How does a small protein hold an exposed strand whose backbone offers hydrogen bonds, but whose surroundings mix oily side chains with charges of both signs? That is the problem posed by this site on SpsF, a spore coat polysaccharide biosynthesis protein of the cytidylyltransferase family from Bacteroidia. All structures and binding effects here are computed, not measured.

Target: MIIPFWGEIGIFELILGRLKNAKLGVPIVLATTVNPSDDVLEEIANRHYVKVYRGSMDNVLDRFIKAAEIFGFDKIIRICADNPFLDMDALDYQITEFKNTDVDYWCYSLEDNTPTIKTHYGFWAEGIKLSTLKRIAKMTEEKLFQEHVTNFIYTYQEHFELHFEHIPKWIENEDFLRLTVDTDRDFQTAKLIYSELYSNNTSITVEKILAYIKSNHLLIDEMKNQINSNKK

Starting minibinder: MTWIFFFRNARELRRLFRHLGLSFDDERLIITIYQEPAPDGRGTWLRVRIRHPRFDRLTARDYRFRRRNFGGRFYRVPRRR

Predicted structure:
């Protein structure tokens, strides 16, 4: 996440900058490990005045619980550092709605209620209450769920109050879209798109991103290939 | 100037902030919190690395509060670039 993506900055620093500039009215915290390899993430966060918690190397659930307890949050929006095209307008709406809705988990979803965080689009985040994270910690000791907390919620939905905010059909229908960055090829594709769209413009919408990709058949083909190559 | 503090728990950290009139939302605050094993082998403690102008102006009252509440558990780190 520190490999140069836009000029001299990597994806992580890019996302932090976008979050700060969006003025979402909520605190931003980096919750990472005590592994020395993460020192660079702390340095980046410090330069941007983003609060930092560093804890467990192996237990993601514990890291989130401890960070939220220390900084005094009762609700968390989790943002993945592999989504350079995160939709800030959708995030702002999600924050507002999650603050005003008493649910365990708040996600954007496909029409069939598949959470978008489990897809390859790369535009959206997810919301979860601290009390819900703590309840999950009491319900399971399995390392798989400690590392992939939202998989527990999706697997055992009957134990949780879930909010599914369906994404627009015009976005869902473009099932070739792959803007999450999991592979080196994803990184190169995202880097190309970002340089083409953001060189002369700081306000790029999902509509503009989609229009650009649809006008470039080579990008569509590459995304389809990456989706097929990275299926389970 | 960067300061390092050691706290038994988050309650102690919040108590110091309340005394100093600081909020975690302060836009000039640079803070990293490390949760690590306590030196006595029982549980964990918090090593806290802080930078904020308020710590450049510590008063005698601040040092008395620290001593009374935390037994003197904080340090000053020499400036480095």
């Amino acid at each position: 996440m520190i490999i140069p993506f836009w000029g001299e900055i990597g994806i992580f620093e890019l996302i932090l900058g976008r979050l700060k500039n969006a003025k979402l009215g909520v605190p931003i915290v980096l919750a990472t490990t005590v592994n020395p390899s993460d020192d660079v993430l702390e340095e980046i966060a410090n330069r941007h005045y983003v609060k930092v918690y560093r804890g467990s190397m192996d237990n993601v659930l514990d890291r989130f619980i401890k960070a939220a307890e220390i900084f005094g949050f009762d609700k968390i929006i989790r943002i993945c550092a592999d989504n350079p095209f995160l939709d800030m307008d959708a995030l702002d709406y999600q924050i507002t709605e999650f603050k005003n809705t008493d649910v365990d988990y708040w996600c954007y979803s496909l029409e069939d209620n598949t959470p978008t965080i489990k897809t390859h689009y790369g535009f959206w985040a997810e919301g979860i209450k601290l009390s819900t994270l703590k309840r999950i910690a009491k319900m399971t000791e399995e390392k798989l769920f400690q590392e992939h907390v939202t998989n527990f919620i999706y697997t055992y939905q009957e134990h949780f109050e879930l909010h599914f905010e369906h994404i627009p059909k015009w976005i869902e229908n473009e099932d070739f879209l792959r803007l999450t960055v999991d592979t080196d090829r994803d990184f190169q594709t995202a880097k190309l798109i970002y340089s083409e769209l953001y060189s002369n413009n700081t306000s790029i919408t999902v509509e503009k991103i989609l229009a650009y990709i649809k006008s470039n058949h080579l990008l569509i083909d590459e995304m389809k290939n990456q989706i097929n190559s990275n299926k389970k | 100037m960067t300061w390092i503090f050691f706290f038994r728990n988050a309650r102690e950290l919040r108590r110091l902030f309340r005394h100093l009139g600081l909020s975690f939302d302060d836009e000039r605050l640079i803070i990293t919190i490390y949760q690590e094993p306590a030196p006595d082998g029982r549980g964990t403690w918090l090593r806290v690395r802080i930078r904020h102008p308020r710590f450049d102006r510590l008063t005698a009252r601040d040092y008395r509060f620290r001593r009374r509440n935390f037994g003197g558990r904080f340090y000053r780190v020499p400036r480095r670039r």

The binder's second strand pairs with the target's strand from Lys51 to Arg54. Every substitution is in the binder, and each mutant is made from and compared with the reference, the best design so far.

Binder Ile33, in the pairing strand, bonds to the backbone of target Val52 and Arg54 and packs against Tyr53, Ile70 and Phe71. Is p.Ile33Phe expected to enhance or reduce affinity?

Prediction: Reduce it. Phenylalanine keeps those contacts, but binder Gln35 loses its backbone bond to target Arg54. The larger ring may push the strands out of alignment.

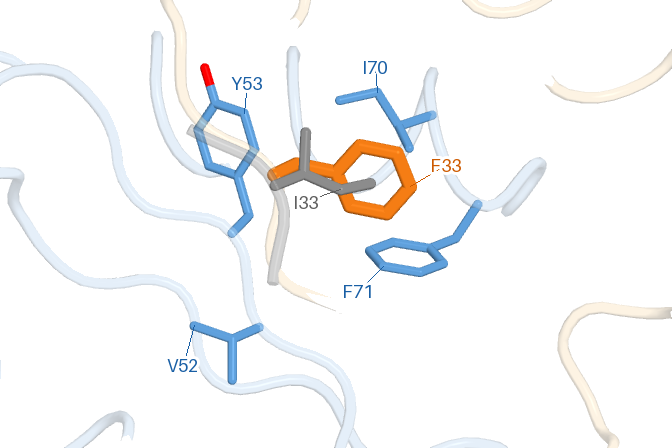
The p.Ile33Phe site with target Val52, Tyr53, Ile70 and Phe71; old side chains are gray, new ones orange and target residues blue. Throughout, dashed lines are the polar contacts of just the one model drawn; some don't hold up in repeat predictions, and the text doesn't count them.

Along the same strand, binder Thr32 hydrogen-bonds to target Glu42, and Gln35 to target Tyr53. What is the call on p.Thr32Pro, p.Ile33Val and p.Gln35Glu: keep, cut or indifferent?

Prediction: Cut; modelled binding worsens. Glu35 gains a salt bridge to target Lys66, but the Glu42 bond goes, as does binder Ile31's backbone bond to target Val52. Proline, lacking both a hydroxyl and a backbone NH, is a plausible culprit.

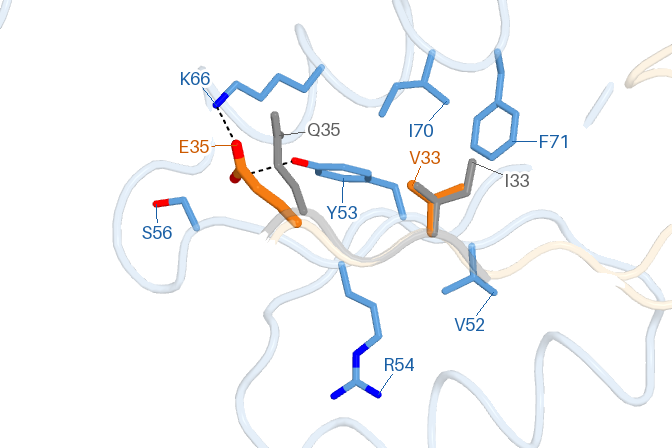
Substitutions p.Ile33Val and p.Gln35Glu near target Tyr53, Lys66, Ile70 and Phe71.

Binder loop residue Asp25 grazes target Pro27, Ile31 packs on target Lys51, and third-strand Arg49 forms a salt bridge with target Glu42. Could p.Asp25Pro, p.Ile31Arg and p.Arg49Ser cost the binder some grip?

Prediction: Yes, the computed grip loosens sharply. No reliable pose emerges to explain why, though arginine beside target Lys51 could be repelled, and serine cannot form a salt bridge.

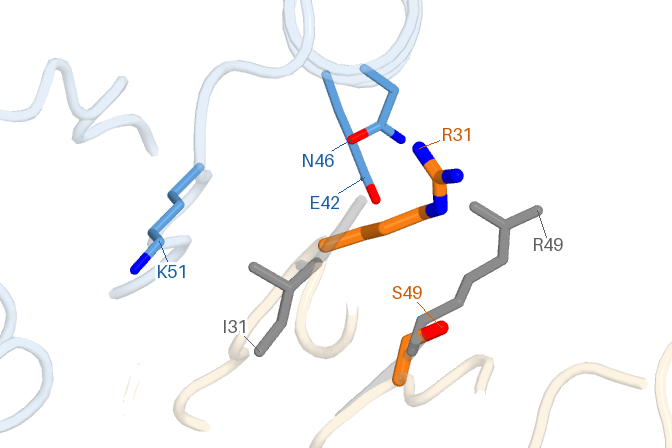
Substitutions p.Ile31Arg and p.Arg49Ser with target Glu42, Asn46 and Lys51.

Binder loop residue Arg28 brushes target Tyr49, while Ile33 and Arg49 make the contacts already described. Is the mutant with p.Arg28Val, p.Ile33Tyr and p.Arg49Tyr a worse binder than the reference?

Prediction: Yes, it is expected to be far worse, and it cannot be placed with confidence. Another ring at position 33 and the loss of Arg49's charge are both suspects.

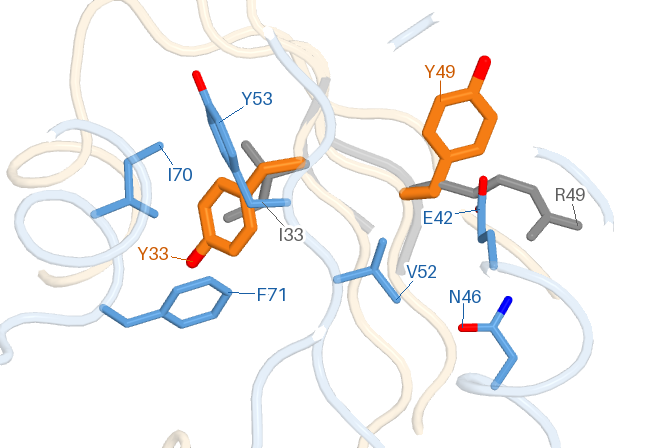
Substitutions p.Ile33Tyr and p.Arg49Tyr near target Glu42, Tyr53, Ile70 and Phe71.

Binder loop residue Glu27 skims target Tyr49, Thr32 bonds to target Glu42, and Gln35 to target Tyr53. Might p.Glu27Pro, p.Thr32Ser and p.Gln35Asp make a weaker binder?

Prediction: Not weaker; predicted to be stronger, in fact. Ser32 bonds to both Glu42 and Asn46 of the target. Asp35 keeps the Tyr53 bond and pairs with target Lys66, despite the like charge of Asp62 nearby. These polar contacts may help, and proline may stiffen the loop, but their shares cannot be separated. This mutant becomes the reference.

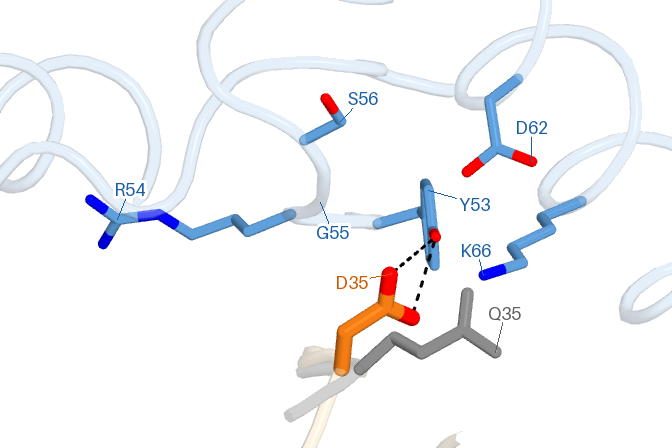
The p.Gln35Asp site with target Tyr53, Arg54, Asp62 and Lys66.

With binder Pro27 just reaching target Tyr49, and Ser32 and Asp35 bonded as above, are p.Pro27Ile, p.Ser32Gln and p.Asp35Glu expected to enhance or reduce affinity?

Prediction: Reduce it greatly, leaving no trustworthy pose. The longer side chains at 32 and 35 may overshoot partners that the short ones reach comfortably.

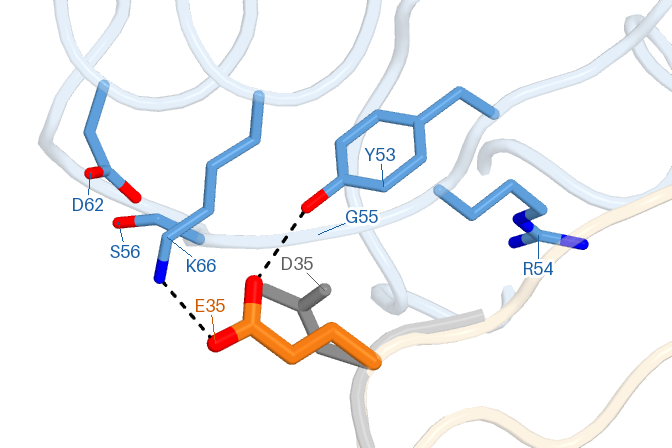
The p.Asp35Glu site with target Tyr53, Arg54, Asp62 and Lys66.

Binder Trp45, in the third strand, has no steady contact with the target. Keep, cut or indifferent on p.Trp45Gln?

Prediction: Keep; modelled binding improves, and this is the new reference. Glutamine makes no steady contact either, so the interface offers no clear explanation. The effect may act through the binder's own fold.

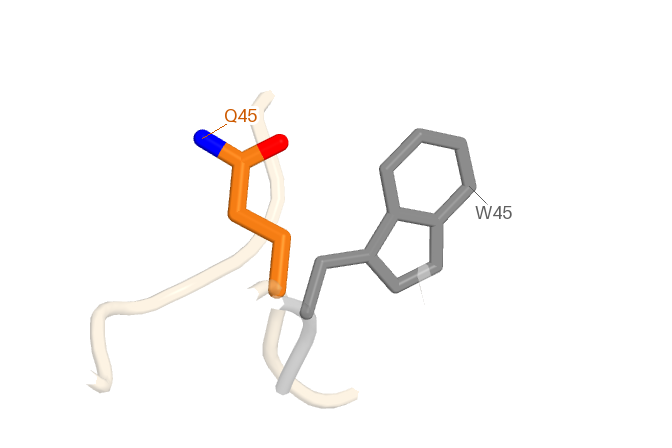
The p.Trp45Gln site, with no target residue close enough to draw.

Binder Ala10, in the first helix, rests on target Ile70; Ile31 packs on target Lys51, and Arg49 pairs with target Glu42. Could p.Ala10Ser, p.Ile31Ala and p.Arg49Glu cost some grip?

Prediction: Yes, the computed grip loosens. Ser10 hardly reaches Ile70, Ala31 keeps only its backbone bond, and Glu49 faces Glu42 with a like charge. Lost packing and repulsion probably both contribute.

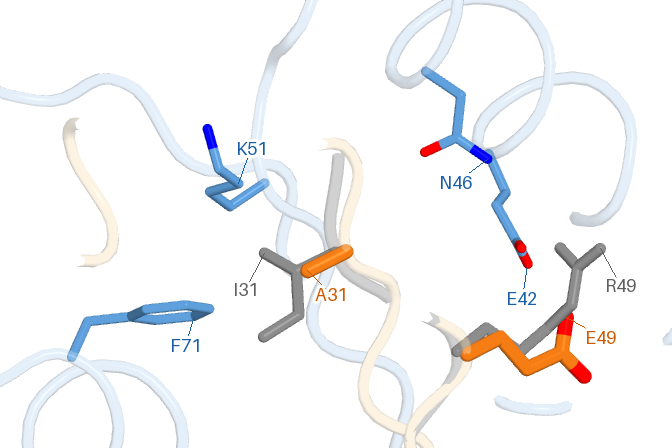
Substitutions p.Ile31Ala and p.Arg49Glu with target Glu42, Asn46, Lys51 and Phe71.

Binder Leu29, in the loop before the pairing strand, lightly touches target Tyr49. Is p.Leu29Arg worse at binding than the reference?

Prediction: Yes, it is predicted to be much worse. Binder Arg29 and Asp26 both gain backbone hydrogen bonds to target Lys51, so the contacts do not explain the loss. Leucine may help shape the loop.

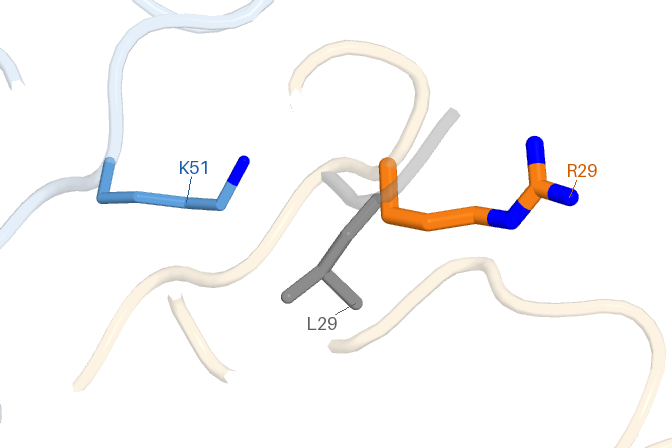
The p.Leu29Arg site beside target Lys51.

Binder helix residue Arg14 bonds to the backbone of target Glu69. Loop residue Phe24 packs on target Phe71 and bonds through its backbone to Lys51, on which binder Ile31 rests. Would p.Arg14Met, p.Phe24Ile and p.Ile31Val weaken binding?

Prediction: Not weaker, just about equivalent in the model, so the reference stands. Positions 14 and 24 lose their hydrogen bonds, but Ile24 and Val31 both pack on target Phe71, and other loop residues bond to Lys51. Gains and losses may cancel.

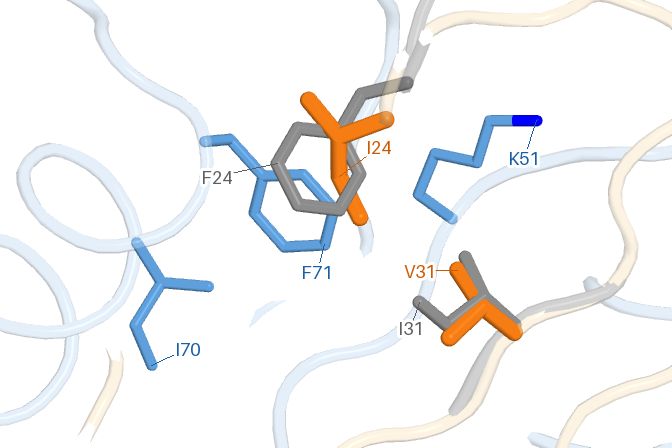
Substitutions p.Ile31Val and p.Phe24Ile with target Lys51, Ile70 and Phe71.

Binder Tyr34, in the pairing strand, hydrogen-bonds to target Glu42 and lies against Arg54. Is p.Tyr34Val expected to enhance or reduce affinity?

Prediction: Neither, and the reference is unchanged. Valine keeps the packing on Arg54 without the hydrogen bond, which suggests that bond adds little.

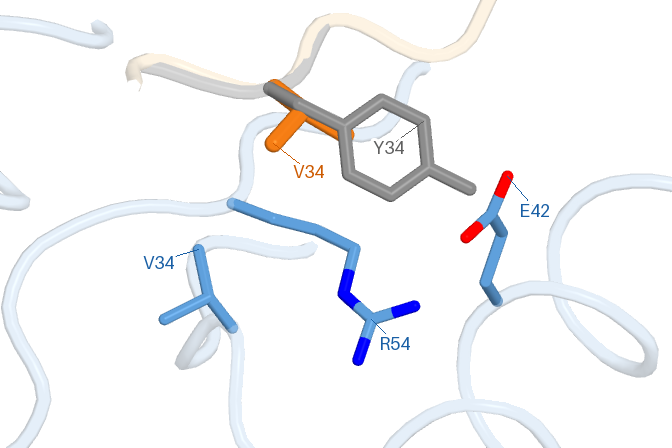
The binder's p.Tyr34Val site with the target's Val34, Glu42 and Arg54.

Binder Asp25 grazes target Pro27 and Lys51, while Ile33 and third-strand Leu46 both pack on target Ile70. What is the call on p.Asp25Trp, p.Ile33Leu and p.Leu46Phe?

Prediction: Cut; computed binding worsens. Trp25 spreads over target Pro27, Val29, Lys51, Phe71 and Phe73, and Leu33 and Phe46 keep the old contacts. Yet binder Ala10 leaves Ile70, and Phe24 loses its Lys51 bond. The new shapes may displace their neighbours.

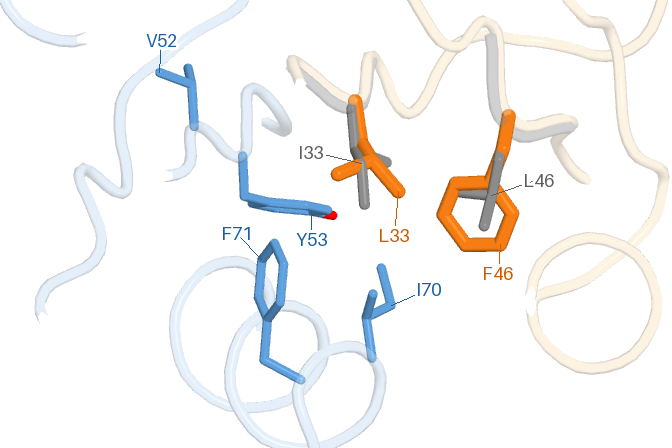
Substitutions p.Ile33Leu and p.Leu46Phe with target Val52, Tyr53, Ile70 and Phe71.

Binder Arg28 and Leu29 brush target Tyr49, and Asp35 bonds to target Tyr53. Could p.Arg28Pro, p.Leu29Ile and p.Asp35Met loosen the grip?

Prediction: Yes, the modelled grip loosens greatly. Pro28 packs on Tyr49 and Met35 on target Tyr53 and Lys66, but the Tyr53 hydrogen bond disappears. Losing that bond, or altering the loop, may be responsible.

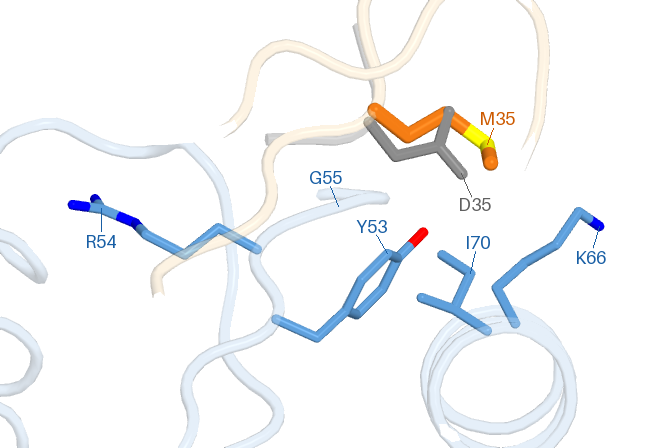
The p.Asp35Met site with target Tyr53, Arg54, Lys66 and Ile70.

Binder Leu29, Ile31 and Leu46 meet target Tyr49, Lys51 and Ile70, respectively. Is the mutant with p.Leu29His, p.Ile31Met and p.Leu46His worse than the reference?

Prediction: Yes, binding is expected to be far worse. His29 and Met31 pack on Lys51, Met31 also reaches target Phe71, and His46 stays on Ile70. Polar histidine may be a poor substitute for leucine, although the contacts alone show no clear cause.

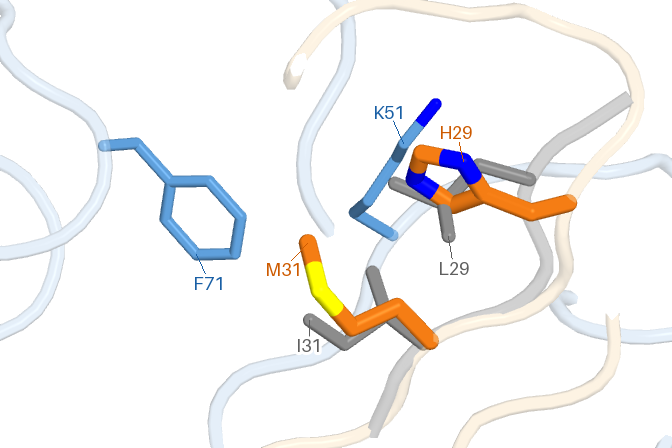
Substitutions p.Ile31Met and p.Leu29His with target Lys51 and Phe71.

Binder Arg14 bonds to target Glu69's backbone, Phe24 covers target Phe71, and Leu29 skims target Tyr49. Might p.Arg14Val, p.Phe24Glu and p.Leu29Ile make a weaker binder?

Prediction: Yes, a weaker binder is predicted. Val14 has no steady contact, and Glu24 no longer packs on Phe71. The earlier mutant with Met14 and Ile24 held level, so the missing hydrophobic cover or the change at 29 is the likelier cause.

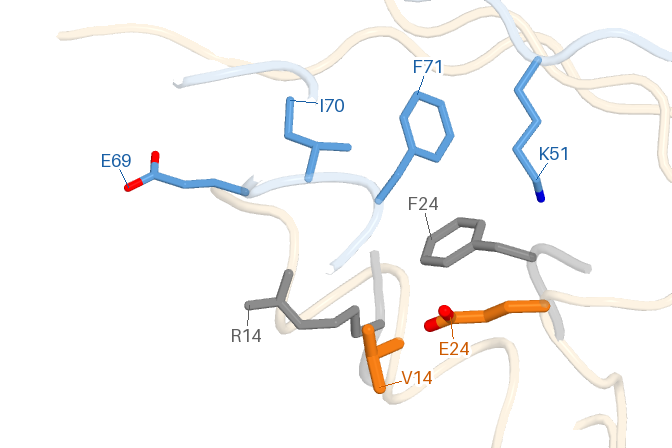
Substitutions p.Phe24Glu and p.Arg14Val with target Lys51, Glu69, Ile70 and Phe71.

In the binder's first helix, Arg14 bonds to target Glu69's backbone and Phe17 makes no steady contact; in the strand, Tyr34 meets target Glu42 and Arg54. Are p.Arg14Tyr, p.Phe17Leu and p.Tyr34Val expected to enhance or reduce affinity?

Prediction: Enhance it, and all three are kept. Tyr14 bonds to the backbones of both target Glu69 and Ile70, Leu17 makes no steady contact, and Val34 packs on Arg54. Since p.Tyr34Val alone was neutral, the gain probably involves the helix substitutions.

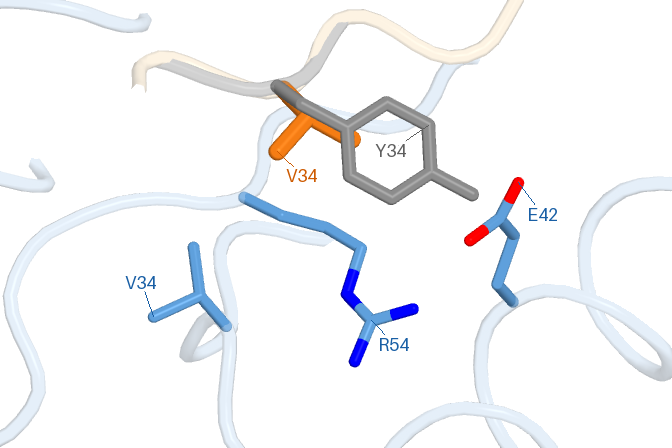
The binder's p.Tyr34Val site in this mutant, with the target's Val34, Glu42 and Arg54.

This mutant is the best overall, with a confidently modelled interface and predicted binding far better than the start. It carries p.Arg14Tyr, p.Phe17Leu, p.Glu27Pro, p.Thr32Ser, p.Tyr34Val, p.Gln35Asp and p.Trp45Gln.

Final minibinder: MTWIFFFRNARELYRLLRHLGLSFDDPRLIISIVDEPAPDGRGTQLRVRIRHPRFDRLTARDYRFRRRNFGGRFYRVPRRR

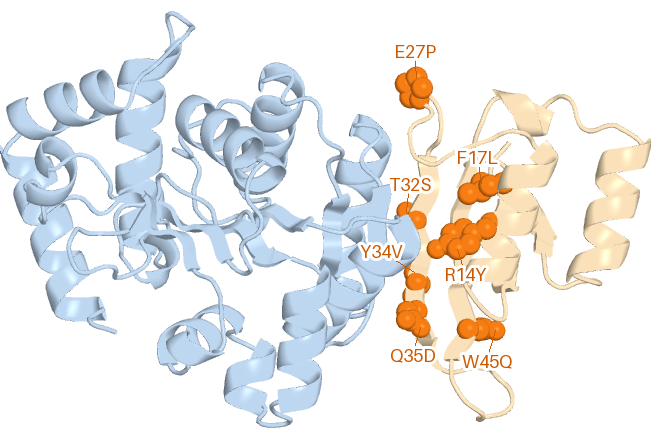
The final complex, with the target pale blue, the binder pale orange and side chains that differ from the start shown as orange spheres.

The predictions favor a binder strand, positions 31 to 35, paired with the backbone of target Val52 and Arg54. Isoleucine at 33 and hydrophobic side chains at 24 and 46 cover target Ile70 and Phe71, while a branched hydrophobic residue at 31 rests on Lys51. Short polar residues suit the other contacts: serine at 32 for target Glu42 and Asn46, and aspartate at 35 for Tyr53. Tyrosine at 14 suits the backbone of target Glu69 and Ile70, and valine suffices at 34.

They disfavor phenylalanine at 33 and arginine at 29. On the weaker evidence of combined substitutions, they also disfavor proline in the pairing strand, long side chains at 32 and 35, charge at 24 or 31, and giving up Leu29 or Arg49. Extra contacts alone are no guarantee of better predicted binding.